The starting design was an 89-residue minibinder directed at the copper chaperone PCu(A)C from Burkholderiales. All structures and outcomes described here were model predictions, not experimental results.

Target sequence: MTFISCLMTLLKEKFMKDLFVMFLLLMASASVRAEVTIDNPWVRATVPQQKFTGAFMQITSSTPARLVAAQSPVAEHLEIHEMKMESGVMKMREVPGLSILPGKVVQLSPGGYHVMFMGLKHQVKDGDMVPIKLIFERPDRQNEVVEIKAIARPLNAGSEKSE

Starting binder sequence: MPELRRERVGDSIIFTLILDGKTYRFRLPPGEERDRIFDELREAYERGDYDRALELAERLSEVLNRRNSMEDFAMALYLDELVREIRRE

Folding the sequences together gives this model.
Amino acid sequence: MTFISCLMTLLKEKFMKDLFVMFLLLMASASVRAEVTIDNPWVRATVPQQKFTGAFMQITSSTPARLVAAQSPVAEHLEIHEMKMESGVMKMREVPGLSILPGKVVQLSPGGYHVMFMGLKHQVKDGDMVPIKLIFERPDRQNEVVEIKAIARPLNAGSEKSE
Amino acid sequence: MPELRRERVGDSIIFTLILDGKTYRFRLPPGEERDRIFDELREAYERGDYDRALELAERLSEVLNRRNSMEDFAMALYLDELVREIRRE
């Protein structure tokens, strides 16, 4: 009885310790999941006195999300725009939001969707790091705010490097 | 191969860029300096003077961006892609 009781106590303590370690590992694993991820953010540099520019990036999300707003201290207002052919010519139009579905990369590119800076306060120079706050709606959850710094690229650099 | 054209339609200029087999058109009001630089760019590119074409594309980009209009900015974004294509030539 005494030996068996001591052994059961030691096994019980070991089991509880192992369970606690497993719980901690599980909690740590959950905490490293990112809902919205921004890759390769950049801003088009400007000439002096230019009042508009664009930001471009790749967006992914592990859950359904919708980009609905953007903010930056370098401009008065940011808008989400789409480049679209209308009446035979290319037009930029503001859109109310951009859906991000799990498993799909959403490309913000000069010829597609992008974030427009309206009313730039100062010239954006090649190499500047431009802070951008992106605001995502999520179903039945609080909005997710993603803060990034986008590097300014020189005029005529285009979207992304290619071969 | 990129192609560049412009034509006057009423009180507007229609610019056409053909990039990677796709056609893009931009409607802008007349602008003497911009339109002249565009024509010079097209001519330099068509004769294979790519160094000159890149110089002219930079000048054209500066003119487009200085105008502070959404239409000029839209064209400037596609001019960036044209420059990338010329550099690969």

The binder's helix 3 lay across the target's strands, setting M70, F73, A74, L77 and Y78 against a methionine-rich surface, while D80 formed a salt bridge with target R44. Binder strand 3 paired with the backbone of target M90. Helix 2 and the following loop met the target loop bearing V47, Q49, Q50 and K51.

## Variant 1: E58->K and A74->L

For predicted binding, E58->K with A74->L was neutral, and the starting design remained the template. Position 58 in helix 2 only grazed target N156 with either charge. In helix 3, leucine kept alanine's contacts with target M83 and M92 and reached M90 and K91, without evident benefit.

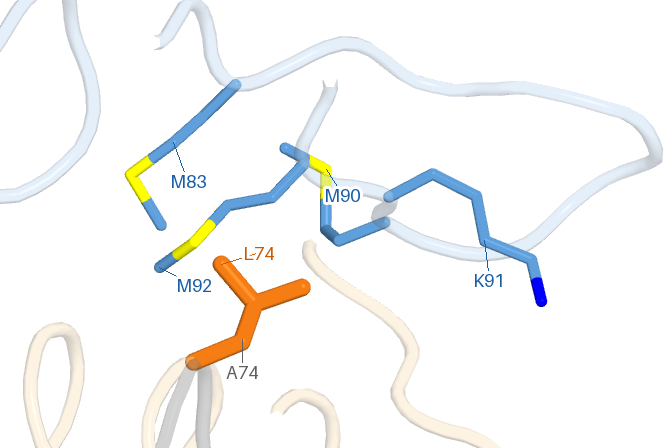
A74->L beside target M83, M90, K91 and M92, with the old side chain gray, the new one orange and target residues blue. In every panel, a dashed line is a polar contact in that particular model; the discussion ignores those that don't recur across predictions.

## Variant 2: S69->W and E81->S

Where S69->W and E81->S were made, predicted affinity fell sharply. Loop residue S69 had brushed target F52, and E81 in helix 3 had no consistent partner. The variant could not be placed reliably on the target, so contacts offered no explanation.

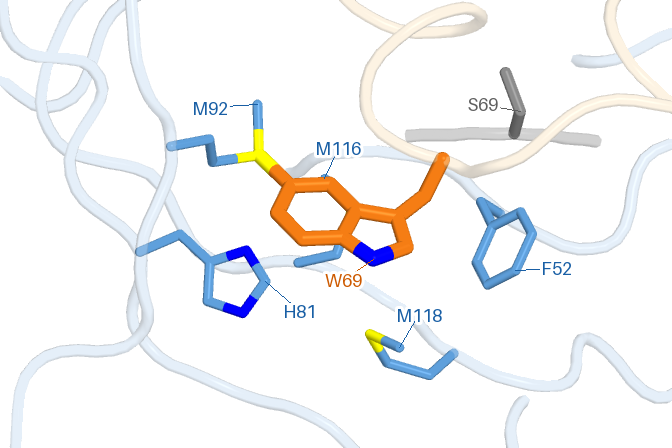
S69->W with target F52, H81, M92, M116 and M118.

## Variant 3: F26->I and F73->N

Owing to F26->I and F73->N, the modelled interaction was severely undermined. F26 in strand 3 had rested on target M90, and F73 in helix 3 on target T53, M92 and M116. No dependable binding geometry emerged. Polar asparagine may have suited the methionines poorly, but neither change was isolated.

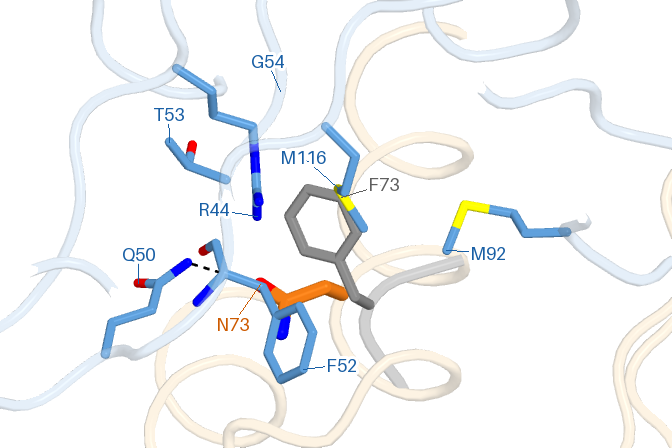
F73->N with target R44, Q50, F52, T53, G54, M92 and M116.

## Variant 4: N68->L and F73->Y

Modelled together, N68->L and F73->Y appeared to impair binding. Tyrosine kept the old ring's contacts and added target F52 and a hydrogen bond to the target G54 backbone. Leucine, however, could not reproduce the hydrogen bonds from loop residue N68 to the backbone of target Q49 and K51, which probably outweighed those gains.

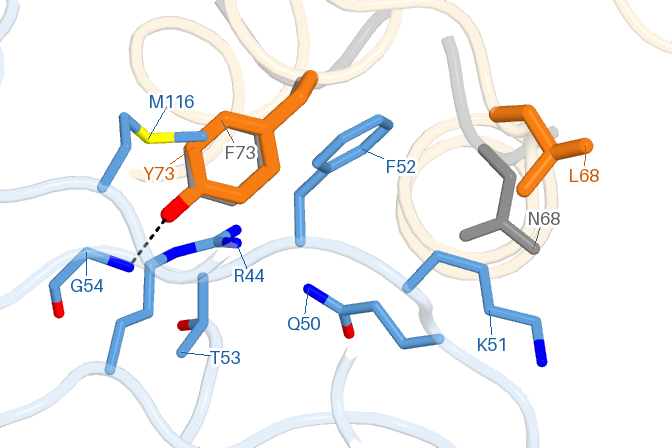
F73->Y and N68->L with target R44, Q50, K51, F52, T53, G54 and M116.

## Variant 5: R25->M and N65->Y

The variant with R25->M and N65->Y was predicted to bind far less tightly than the template. Methionine preserved the strand contacts with target V89 and M90. In helix 2, tyrosine still hydrogen-bonded to target R44 and touched Q50, but traded V47 for packing on R44 and L155. These shifts did not clearly explain the loss.

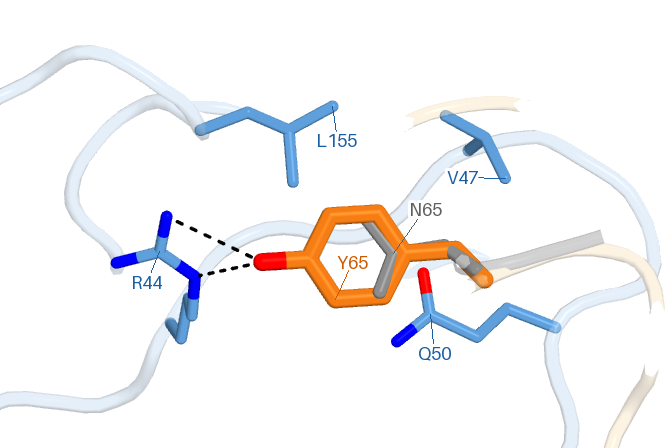
N65->Y with target R44, V47, Q50 and L155.

## Variant 6: R25->M and E58->Q

With R25->M and E58->Q in place, the target was predicted to be engaged about as well as by the template, which was retained. Glutamine gained a hydrogen bond to target N156, and methionine again preserved the strand pairing. This tolerance implicated N65->Y in variant 5, perhaps because its ring was too bulky.

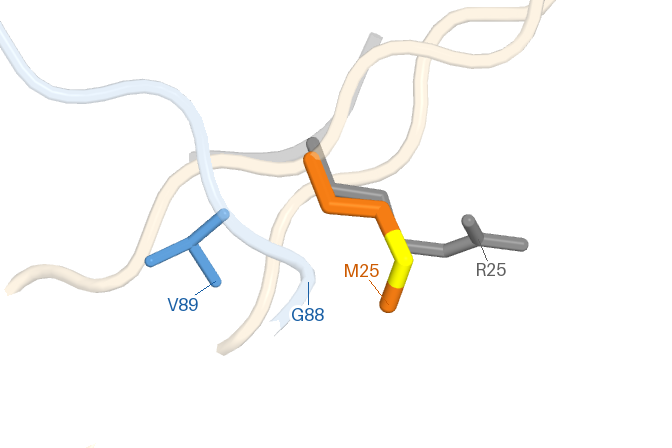
R25->M with target G88 and V89.

## Variant 7: F26->W and E62->N

For predicted binding, F26->W with E62->N was detrimental. Tryptophan still lay on target M90, and position 62 in helix 2 still met target V47. Elsewhere, binder R27 lost target V89, N65 lost target V47, and D80 lost its hydrogen bond to target N156, suggesting a shifted fit.

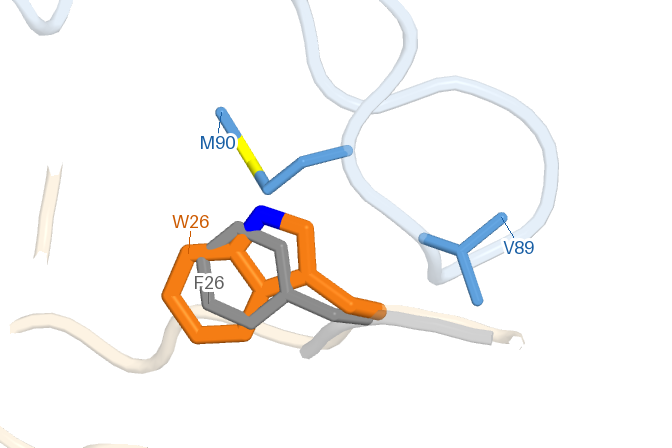
F26->W with target V89 and M90.

## Variant 8: N68->D and A74->R

Where N68->D and A74->R were made, predicted affinity dropped steeply. Aspartate, lacking asparagine's amide donor, lost the hydrogen bonds to the target Q49 and K51 backbone, echoing variant 4. Arginine reached target K91 and hydrogen-bonded to the M90 backbone, but placed a charge among methionines. Either could have been costly.

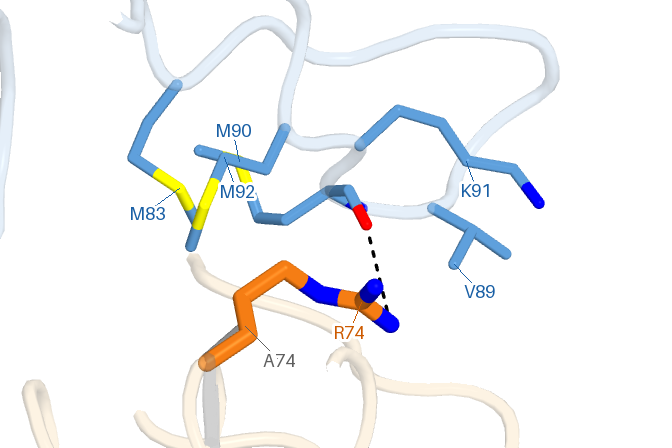
A74->R with target M83, V89, M90, K91 and M92.

## Variant 9: R25->F and A74->G

R25->F and A74->G left the modelled interaction essentially undisturbed and were not kept. Phenylalanine maintained the strand pairing and spread onto target M85 and G88, while glycine largely withdrew from target M83 and M92. The effects may have cancelled, or neither side chain mattered much.

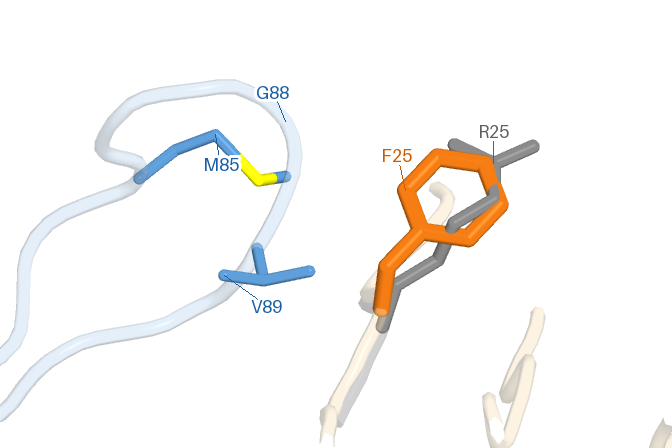
R25->F with target M85, G88 and V89.

## Variant 10: Y78->L and E81->T

Modelled together, Y78->L and E81->T appeared to leave binding unaffected, and the template stood. Leucine in helix 3 kept target M83 but gave up M90 and G111, suggesting that the tyrosine was dispensable. Position 81 still had no stable target contact.

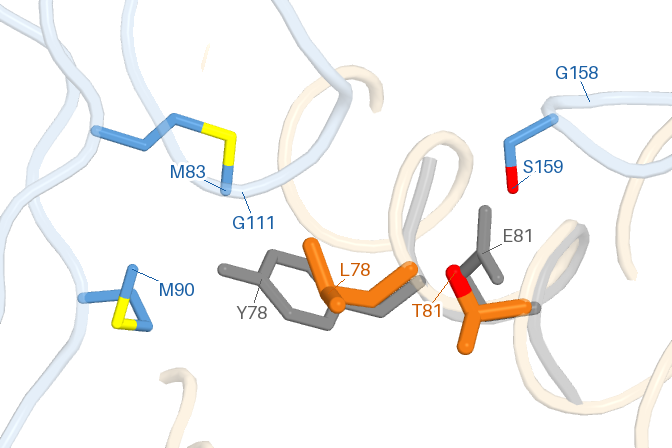
Y78->L and E81->T with target M83, M90, G111, G158 and S159.

## Variant 11: Y24->W and D80->H

The variant with Y24->W and D80->H was predicted to bind about as tightly as the template and was set aside. Either ring at strand position 24 rested on target M90. Histidine gave up the salt bridge to target R44 and the hydrogen bond to N156, but packed against target W42, P110 and L155, which may have compensated.

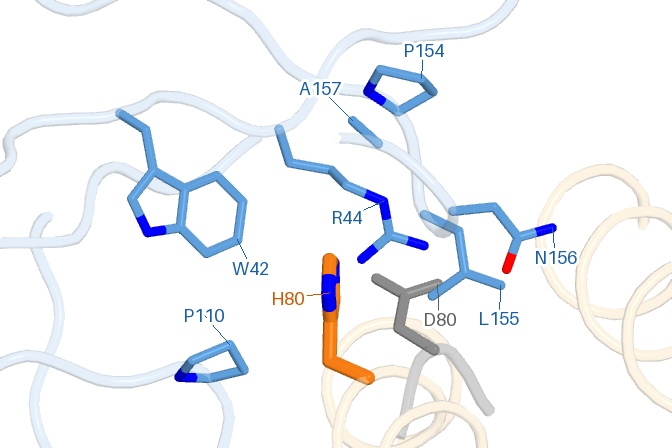
D80->H with target W42, R44, P110, P154, L155, N156 and A157.

## Variant 12: A74->L and E81->W

With A74->L and E81->W in place, predicted engagement was far worse than with the template, and no credible arrangement was found. Leucine had been tolerated beside target M83 and M92 in variant 1, so tryptophan was the likelier cause. Contacts did not show why, since E81 had no regular partner.

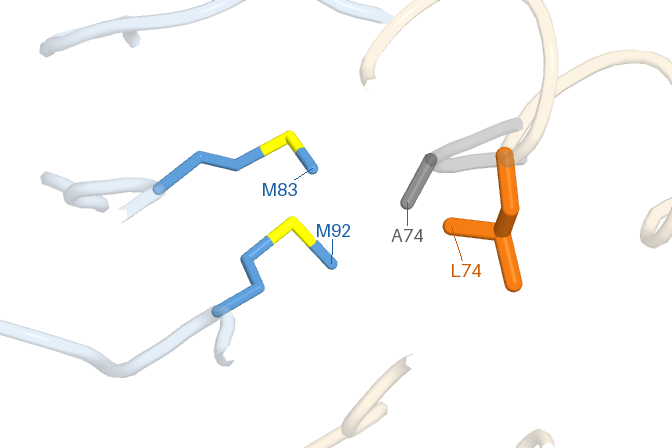
A74->L with target M83 and M92.

## Variant 13: E62->D and D80->E

For predicted binding, E62->D with D80->E was beneficial, and this variant became the template. Position 62 stayed on target V47. The longer glutamate at 80 kept the salt bridge to target R44 and packed on R44, P110 and L155, plausibly combining aspartate's charge with some of histidine's reach. Its own hydrogen bond to target N156 disappeared, but binder L54 and E58 now bonded to that residue. Neither change was tested alone.

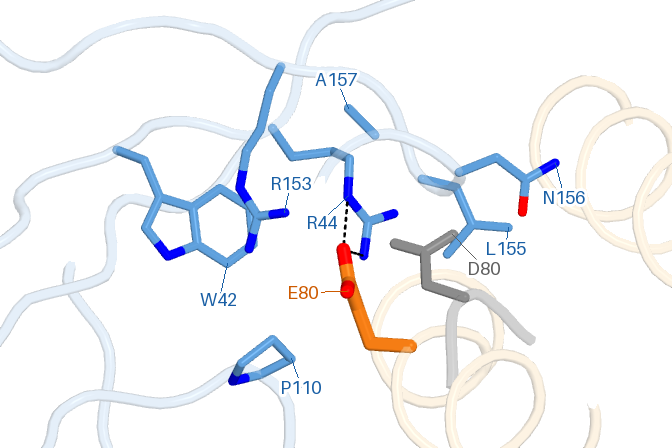
D80->E with target W42, R44, P110, R153, L155, N156 and A157.

## Variant 14: N65->S and S69->R

Where N65->S and S69->R were made, predicted affinity climbed, and both were carried into the template. Serine remained against target Q50 but lost the hydrogen bond that asparagine had made there. Arginine, like the serine it replaced, only skimmed target F52. The contacts did not account for the gain, although a small residue at 65 may have eased the fit.

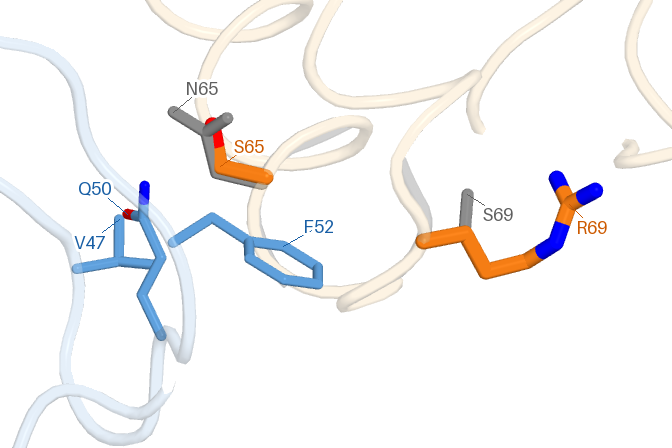
N65->S and S69->R with target V47, Q50 and F52.

## Variant 15: L79->I and E80->K

Owing to L79->I and E80->K, the modelled interaction was greatly weakened. Position 79 in helix 3 stayed on target L155. In the template, E80 had formed salt bridges with target R44 and R153 and packed on W42, R44, P110 and L155; lysine retained only L155. A positive charge beside these arginines was the likely problem.

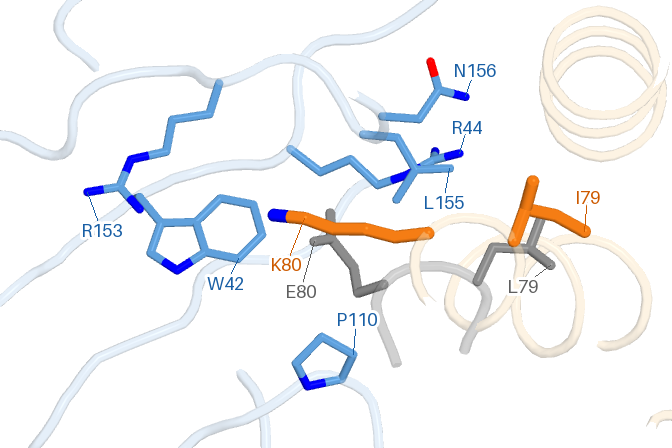
E80->K and L79->I with target W42, R44, P110, R153, L155 and N156.

## Variant 16: F73->A and Y78->F

Modelled together, F73->A and Y78->F appeared to enhance binding, and both were kept. Alanine retained target F52 but relinquished T53 and M116, while position 78 stayed on target G111 without its hydroxyl. Binder L77 left target H114, packed on R44 and G54, and gained a backbone hydrogen bond to R44. Removing the ring at 73 may have let helix 3 settle closer, though the changes were not separated.

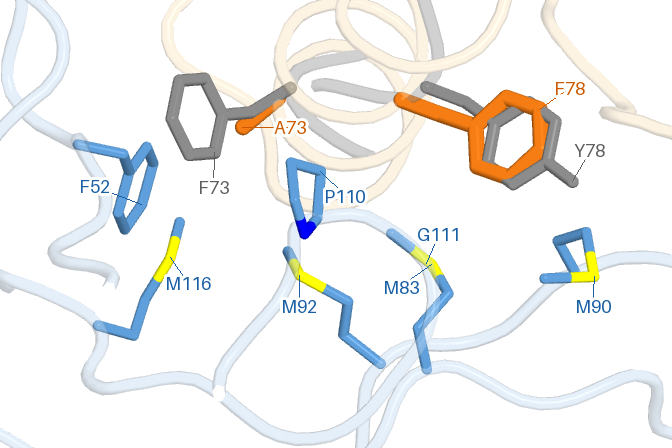
F73->A and Y78->F with target F52, M83, M90, M92, P110, G111 and M116.

## The resulting design and the target's preferences

Variant 16 was the best design overall, carrying E62->D, N65->S, S69->R, F73->A, Y78->F and D80->E. Its interface was modelled with confidence, and its predicted binding was far better than that of the starting design.

Final binder sequence: MPELRRERVGDSIIFTLILDGKTYRFRLPPGEERDRIFDELREAYERGDYDRALELAERLSDVLSRRNRMEDAAMALFLEELVREIRRE

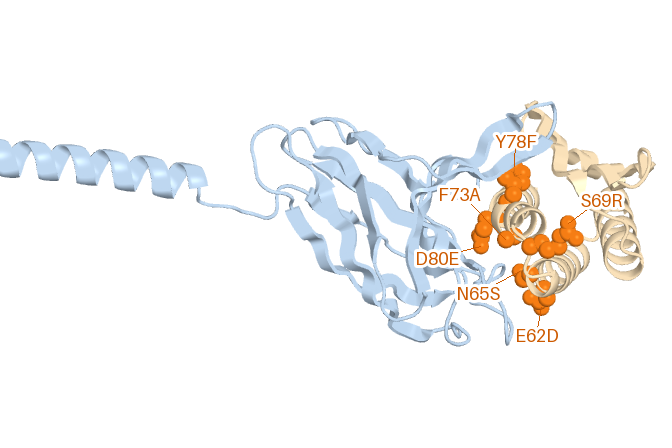
The final complex, with the target pale blue, the binder pale orange and side chains differing from the start as orange spheres.

The predictions favored a nonpolar face on helix 3, with binder M70, A74 and L77 covering the target's methionines and F52. Small side chains served well at binder 65 and 73, and phenylalanine sufficed at 78. Target R44 was a polar hub, hydrogen-bonding to binder S61 and the backbone of A76 and L77, and pairing with the favored glutamate at 80. Asparagine was preferred at binder 68, where it bonded to the target loop's backbone. Strand pairing with target M90 tolerated varied side chains at binder 25.

Although changes always came in pairs, the predictions argued against lysine at binder 80, large aromatics at 65 and 81, and replacing N68. More tentatively, they disfavored replacing F26 or introducing W69, N73 or R74. Added contacts alone did not reliably improve predicted binding.